Mutational analysis of a nanobody designed against an Hpt domain-containing protein

The target is an Hpt domain-containing protein from a Flavobacteriales bacterium.

Target sequence: MNTPSIDLSYLERLYKGDRARVHAWVNIYLEELPILLERMDTCIQQDDAAGLVQVLHDLRPQAHYLGAREMHDILERMGSEARSRGASACTSRALELRAVCQAVERSLRTSFRPA

Starting nanobody (the binder, numbered sequentially): QVQLVESGGGSVQAGGSLRLSCAASGYSLTIIAAGWFRQAPGKEREGVAALNSSGTGQYYADSVKGRFTVSLDNAKNTVYLQMNSLKPEDTALYYCAAYVRQRDPSGTVYYEVYWGQGTQVTVSA

Predicted starting complex, target first:
């Protein structure tokens, strides 16, 4: 059984059902995500654990607002690994995070397709 | 469309070796990073080994360090996992994943992660 990759109910409550404002928030998220993920890769390459932890902190509220449980879980595990083992130990987890973010993006684009 | 196809799985006795291959095919692609994951029945999927195309940032799970080696052949767009000194605990379905840069025929560049279907590795005592 597949778990939904997102749950927009939090954003919908935040914006009192104004779907246009939810969509605007989602578009900003989609524009900023590649920048954050590129910073993630740079931190891993440089073994910059502090920088990586900061990127993950920037991403965690995004996962919360999107109800993206798998994304949230990976971010927590990756943060713990970065602190205890260093950023270079996160190469495999970064691939998983990118895959989950890709699935989240597809679900978001489906949610806002024209009828 | 990019496809990842794993091969090289099978059955082997403990102490034996296997080499897994993951061939990426598609229009105008470059592997940026790739890795191997495994999942045994009733267990969560775990990352086994990963690398980026620059050859830096190699990762190995503690349970496989010293026994497994990940490598990338850029010319063939193929990722390998050499598995030596295999143990029954290594029994699992092994998947590859790759973060791929692509250029479509119109010249637009985009990046995606792809997964293979998996190849079974079974290690008997």
């Amino acid at each position: 059984m597949n778990t939904p990759s997102i749950d927009l109910s939090y954003l919908e409550r935040l914006y009192k059902g104004d779907r246009a404002r939810v969509h605007a928030w989602v578009n900003i998220y989609l524009e900023e995500l590649p920048i954050l993920l590129e910073r993630m890769d740079t931190c891993i390459q440089q073994d910059d654990a502090a920088g990586l932890v900061q990127v993950l902190h920037d991403l965690r509220p995004q996962a919360h607002y999107l109800g993206a449980r798998e994304m949230h879980d990976i971010l927590e595990r990756m943060g713990s690994e970065a602190r205890s083992r260093g950023a270079s130990a996160c190469t495999s987890r970064a691939l998983e995070l990118r895959a989950v973010c890709q699935a989240v993006e597809r679900s978001l684009r489906t949610s806002f397709r024209p009828a | 469309q990019v496809q990842l196809v794993e091969s090289g799985g099978g059955s082997v006795q403990a102490g034996g070796s296997l080499r897994l291959s993951c061939a990426a095919s598609g229009y105008s692609l470059t592997i940026i990073a790739a890795g191997w994951f495994r999942q045994a029945p009733g267990k969560e999927r775990e990352g086994v080994a990963a690398l980026n195309s620059s050859g830096t940032g190699q990762y190995y799970a503690d349970s496989v360090k010293g026994r497994f080696t990940v490598s990338l052949d850029n010319a063939k767009n193929t990722v390998y996992l050499q598995m030596n000194s295999l143990k029954p605990e290594d029994t699992a379905l092994y998947y590859c994943a790759a973060y791929v840069r692509q250029r479509d025929p119109s010249g637009t560049v985009y990046y995606e992660v792809y997964w293979g279907q998996g190849t079974q590795v079974t290690v008997s005592a």

All structures and binding effects described here, however plausible, are computed predictions rather than measurements.

1. When Tyr99Phe+Tyr111Gln is modelled, the complex is stabilized relative to the starting design. In the binder's CDR3, Phe99 lacks the hydroxyl that hydrogen-bonds to target Arg98 but still rests against that residue. Position 111, previously without a lasting contact, now grazes target Glu38 and Gln102. These contacts do not clearly explain the gain. The variant becomes the reference.

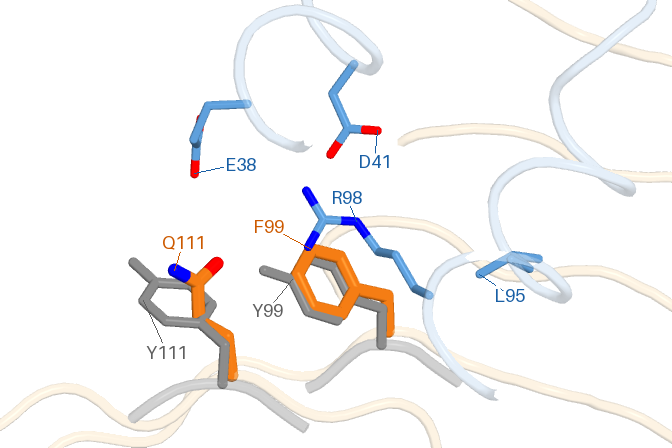
Tyr99Phe+Tyr111Gln, with old side chains gray, new ones orange, and target Glu38, Asp41, Leu95 and Arg98 blue. The close-ups each come from a single predicted structure, whose polar contacts are dashed; some don't hold up in repeat predictions, and the text doesn't count them.

2. The prediction for Ala33Gln+Thr56Glu+Tyr59Asn+Ala98Pro is a large setback. Gln33 in CDR1 increases contact with target Leu95, but Asn59 in CDR2 loses target Ser92 and retains only Ala89. Binder Gly57 also loses its backbone hydrogen bond to target Thr91. Neither Glu56 nor Pro98 engages the target, although proline may distort the base of CDR3.

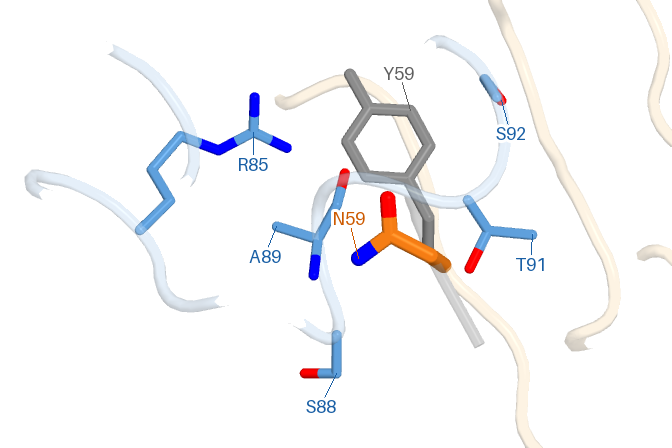
Tyr59Asn beside target Ala89, Thr91 and Ser92.

3. Under Gly35Glu+Ser54Thr+Phe99Leu+Val113Met, interaction with the target is expected to be strongly disfavoured. No reliable binding mode emerges, so the new contacts are unknown. In the reference, binder Gly35 lies at the edge of target Leu95, while Val113 sits against target Arg98 and Ala99 and hydrogen-bonds to Gln102 through its backbone. Longer side chains may crowd either site.

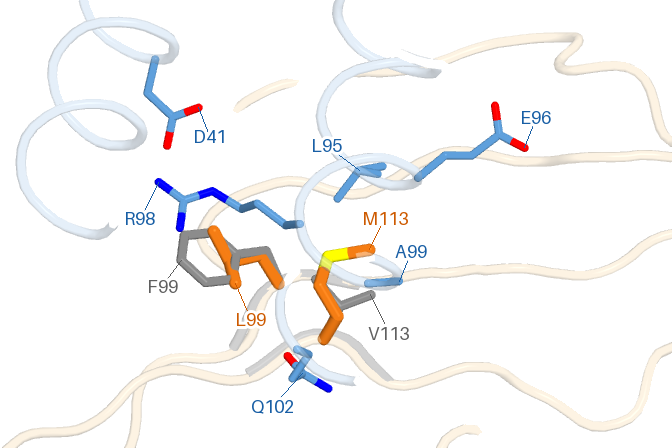
Val113Met and Phe99Leu superimposed on the reference pose, near target Arg98, Ala99 and Gln102.

4. The likely effect of Ala33Gly+Gly35Tyr+Tyr59Phe+Val113Phe is much weaker predicted binding. The binder again cannot be placed with confidence. As in variant 3, positions 35 and 113 are both enlarged, suggesting little room against the target helix bearing Leu95 and Ala99, although the other two mutations may contribute.

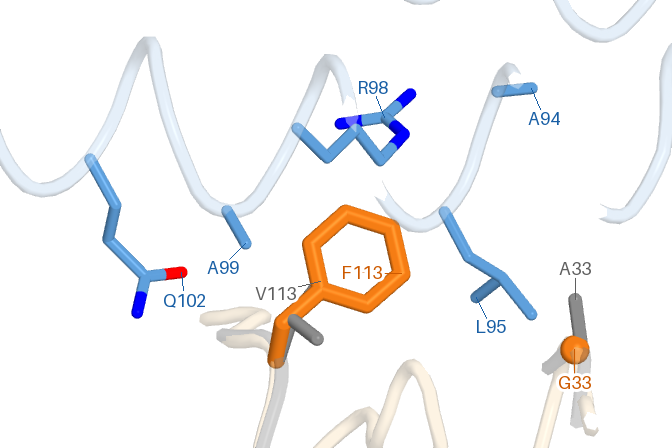
Val113Phe and Ala33Gly superimposed on the reference pose, near target Leu95, Arg98 and Ala99.

5. The Ile32Leu+Tyr59Asp variant is predicted to bind the target better. Whereas Tyr59 simply rests on target Ala89 and Ser92, Asp59 contacts Ala89 and Thr91 and hydrogen-bonds to the backbone of Thr91 and Ser92 and to the Ser92 side chain. These target residues lie at the start of a helix, where exposed backbone NH groups suit a carboxylate. Binder Tyr60 gains a backbone hydrogen bond to target Arg85, while binder Arg45 loses its salt bridge to target Glu96. Residue 32 has no lasting contact in either form, so Asp59 is the more plausible contributor. Both mutations enter the reference.

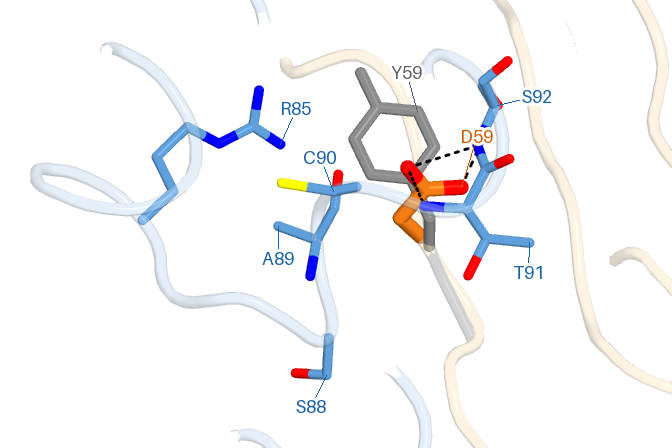
Tyr59Asp beside target Arg85, Ala89, Thr91 and Ser92.

6. When Ala34Tyr+Ala50Thr+Gly57Ser+Asp59His is modelled, the complex is greatly destabilized. No dependable pose is found. His59 removes the carboxylate that bonds to target Thr91 and Ser92, branched Thr50 replaces an alanine lying against the same pair, and Tyr34 adds bulk near target Leu95. The individual effects cannot be separated.

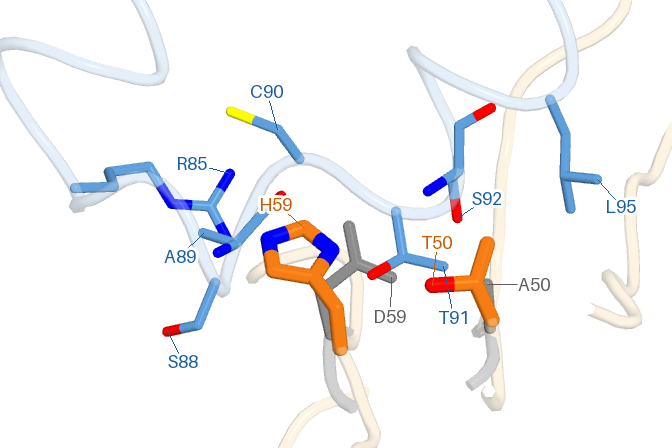
Asp59His and Ala50Thr superimposed on the reference pose, near target Ala89, Thr91 and Ser92.

7. The prediction for Gln58Lys+Phe99Gln is a neutral change. Gln99 keeps the contact with target Arg98 and adds a hydrogen bond to target Asp41, while residue 58 only brushes target Ser88 in either form. Binder Gln111 gains a hydrogen bond to target Glu38, and the Arg45 salt bridge returns. The cost of desolvating these polar groups may offset their new bonds. The reference is unchanged.

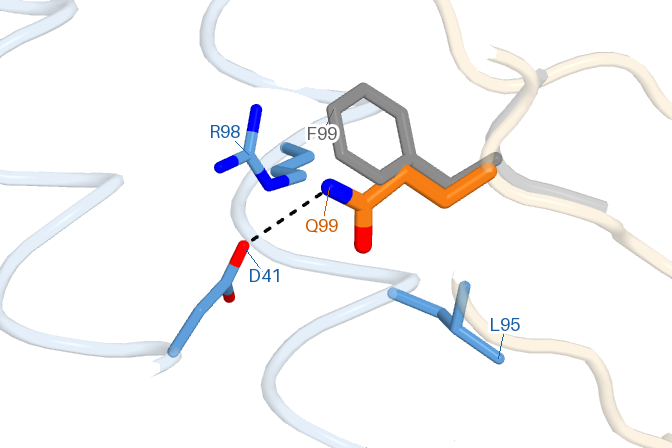
Phe99Gln beside target Asp41, Leu95 and Arg98.

8. Under Gly35Pro+Ala98Gly, interaction is expected to be strongly disfavoured. Both original residues have only marginal contact with target Leu95, yet the variant has no well-defined pose. Proline removes a backbone NH and glycine adds flexibility, so the pair may disturb the strands supporting the binding loops.

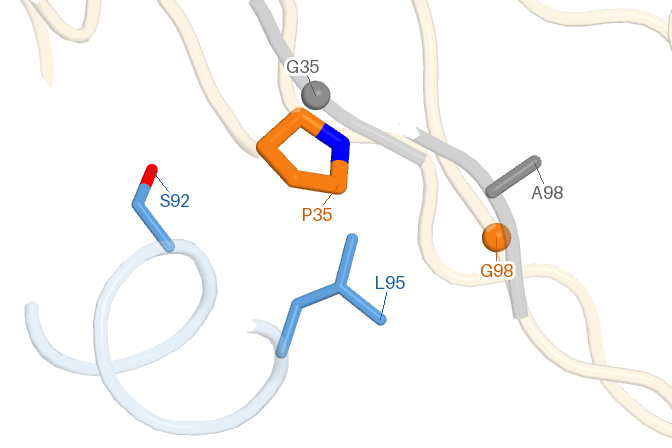
Gly35Pro+Ala98Gly near target Ser92 and Leu95.

9. The likely effect of Asn52Ser+Glu112Gln is that predicted binding stays about the same. Ser52 remains in light contact with target Thr91 but no longer reaches Gln45. Gln112 stays against target Gln102 while losing the salt bridge to target Arg106. That bridge appears dispensable, although the restored bridge from binder Arg45 may compensate. Neither mutation is kept.

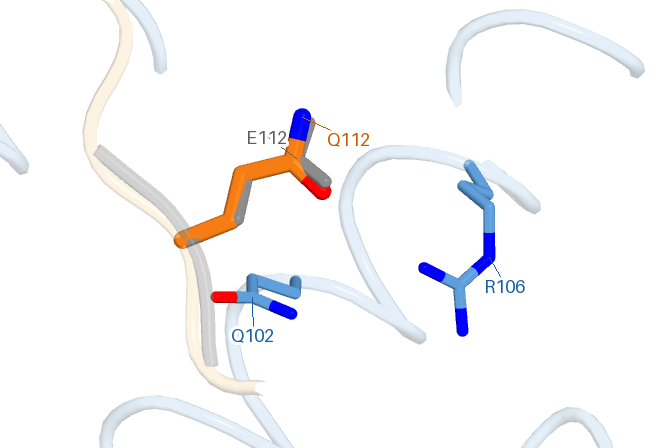
Glu112Gln beside target Gln102 and Arg106.

10. The Gly35Leu+Leu51Tyr variant is predicted to bind far worse. The original residues graze target Leu95 and Thr91, respectively, and their replacements yield no trustworthy complex. Glu, Tyr, Pro and Leu at binder position 35 all accompany this result, which suggests a need for glycine, although none is tested alone.

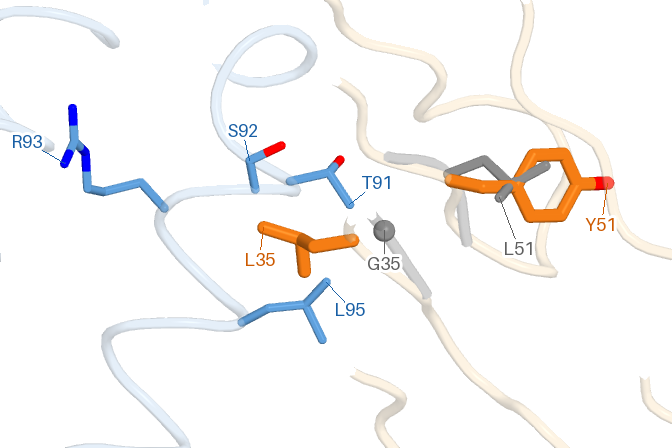
Gly35Leu+Leu51Tyr superimposed on the reference pose, near target Thr91, Ser92 and Leu95.

11. When Ala33Glu+Glu112Leu is modelled, the complex is greatly destabilized. Glu33 replaces a small residue near target Leu95 and brings a negative charge close to target Asp41. Leu112 keeps contact with target Gln102 but loses the bridge to Arg106. Because that loss is tolerated in variant 9, repulsion or crowding at position 33 is the likelier cause.

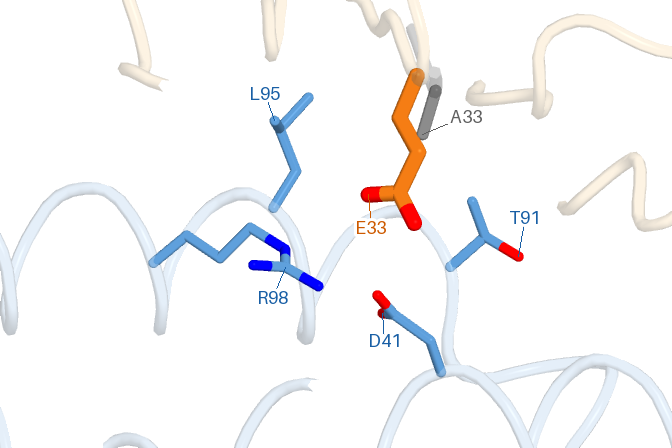
Ala33Glu beside target Asp41, Leu95 and Arg98.

12. The prediction for Ala34Pro+Gly57Asn is a large setback. With no reliable pose, the cause is uncertain. Pro34 may disrupt the binder strand near target Leu95, and Asn57 may disturb the backbone hydrogen bond that glycine makes to target Thr91.

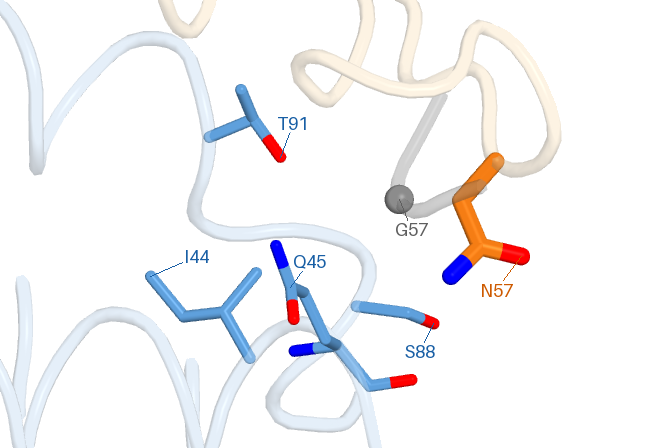
Gly57Asn superimposed on the reference pose, near target Ile44, Gln45, Ser88 and Thr91.

13. Under Gly57Ala+Asp59Tyr+Phe99Asp+Glu112Tyr, interaction is expected to be essentially unaffected. Tyr59 gives up the hydrogen bonds to target Thr91 and Ser92, binder Tyr60 loses its bond to target Arg85, and Tyr112 cannot form the salt bridge to target Arg106. Ala57 trades its backbone bond to target Thr91 for packing against Ser88. Asp99 forms a salt bridge with target Arg98, despite lying near the like-charged Asp41, and binder Arg45 regains its bridge. Gains and losses apparently balance, and the reference stands.

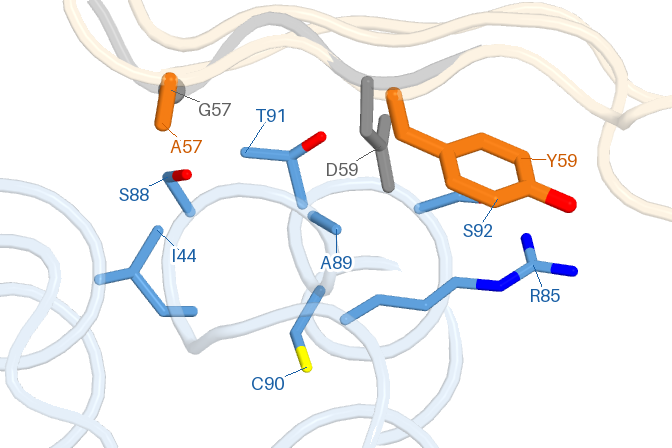
Asp59Tyr and Gly57Ala beside target Ser88, Ala89, Thr91 and Ser92.

14. The likely effect of Asp59Tyr+Phe99Leu is weaker predicted binding. The hydrogen bonds from binder positions 59 and 60 are again lost, and the Arg45 bridge again returns, but Leu99 merely preserves the packing against target Arg98. This supports the value of Asp59 and suggests that other mutations mask its loss in variant 13.

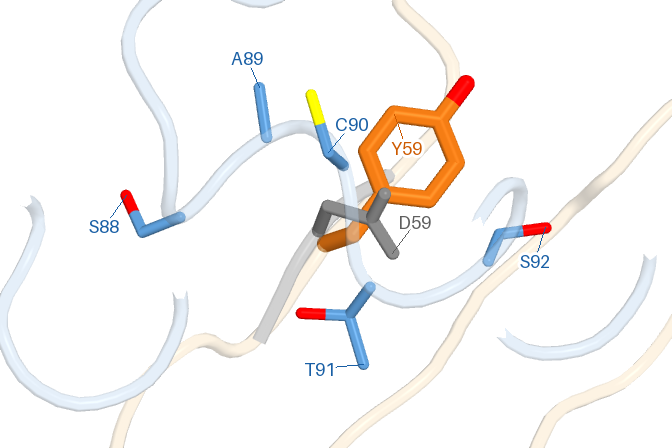
Asp59Tyr beside target Ala89, Thr91 and Ser92.

15. The Ala50Tyr+Gly57Lys variant is predicted to bind far worse. Tyr50 contacts target Thr91 but no longer Ser92, and Lys57 only skims target Ser88 and Thr91, without the backbone bond. Binder Asp59 loses target Ala89 and both bonds to the target backbone, suggesting that the added bulk displaces CDR2. A new bond from Asp59 to target Thr91 and contacts from binder Arg45 and Trp115 to target Glu96 evidently do not compensate.

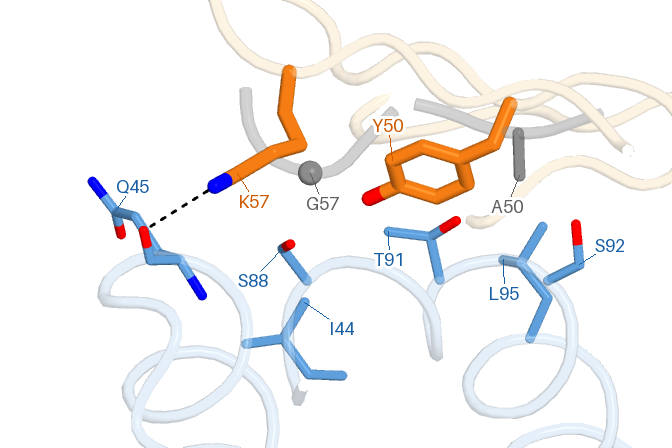
Ala50Tyr+Gly57Lys beside target Ser88, Thr91 and Ser92.

16. When Gly57Ser+Phe99Gln+Val100Ile+Val109Thr is modelled, the complex is stabilized. In place of glycine's backbone bond, Ser57 hydrogen-bonds to target Thr91 and to the backbone of Ser88, against which it also packs. Gln99 bonds to target Asp41 while remaining on Arg98. Binder Thr56 now meets target Gln45, and the Arg45 bridge returns. Residues 100 and 109 make no lasting target contact, and Gln99 also occurs in the neutral variant 7, so Ser57 is the most plausible contributor. If so, variant 6 probably suffers from its other mutations. All four mutations are kept.

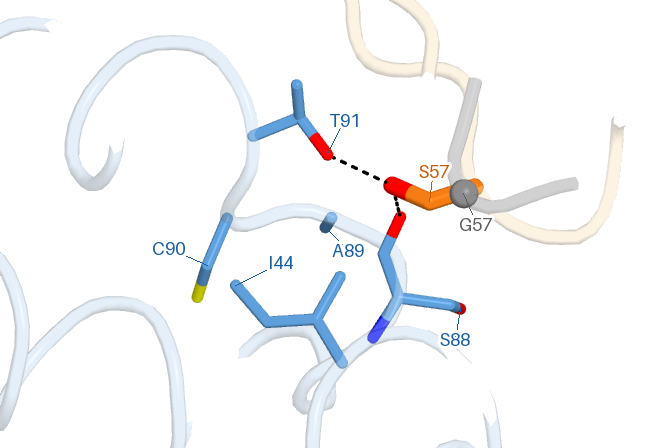
Gly57Ser beside target Ile44, Ser88 and Thr91.

Variant 16 is the best design overall and is predicted to bind far better than the starting nanobody. It carries Ile32Leu+Gly57Ser+Tyr59Asp+Tyr99Gln+Val100Ile+Val109Thr+Tyr111Gln.

Final sequence: QVQLVESGGGSVQAGGSLRLSCAASGYSLTILAAGWFRQAPGKEREGVAALNSSGTSQDYADSVKGRFTVSLDNAKNTVYLQMNSLKPEDTALYYCAAQIRQRDPSGTTYQEVYWGQGTQVTVSA

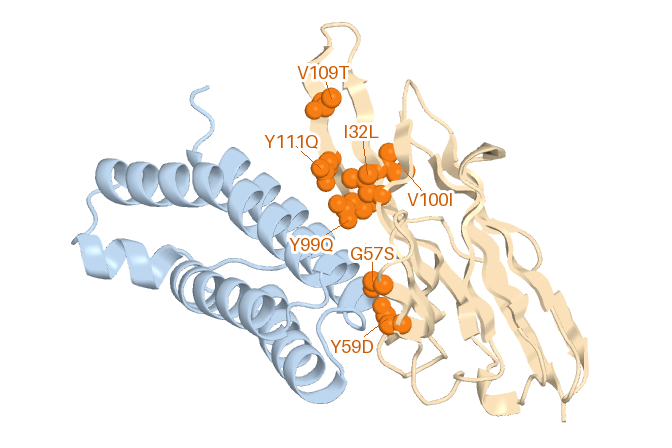
The final complex, with the target pale blue, the binder pale orange and side chains that differ from the start as orange spheres.

Against this target, the predictions favour a CDR2 with short side chains fitted to the loop and helix start at target Ser88 to Ser92. Aspartate at binder position 59 bonds to the exposed backbone, serine at 57 adds hydrogen bonds with little bulk, and alanine at 50 allows a close approach. In CDR3, position 99 accepts varied side chains that engage target Arg98, with glutamine also reaching Asp41, and Gln111 can bond to target Glu38. Hydrophobic binder residues Phe37, Val113 and Trp115 cover the target helix from Ser92 to Ala99, while framework Asp62 and Arg45 pair with target Arg85 and Glu96. The charge at binder position 112 appears optional.

With the caveat that every mutation is assessed in combination, the predictions disfavour replacing binder Gly35, Ala33 or Ala34 near target Leu95, particularly with proline, a bulky residue or, at 33, an acid facing target Asp41. They also disfavour large side chains at 50 and 57, proline or glycine at 98, and uncompensated loss of the Asp59 hydrogen bonds.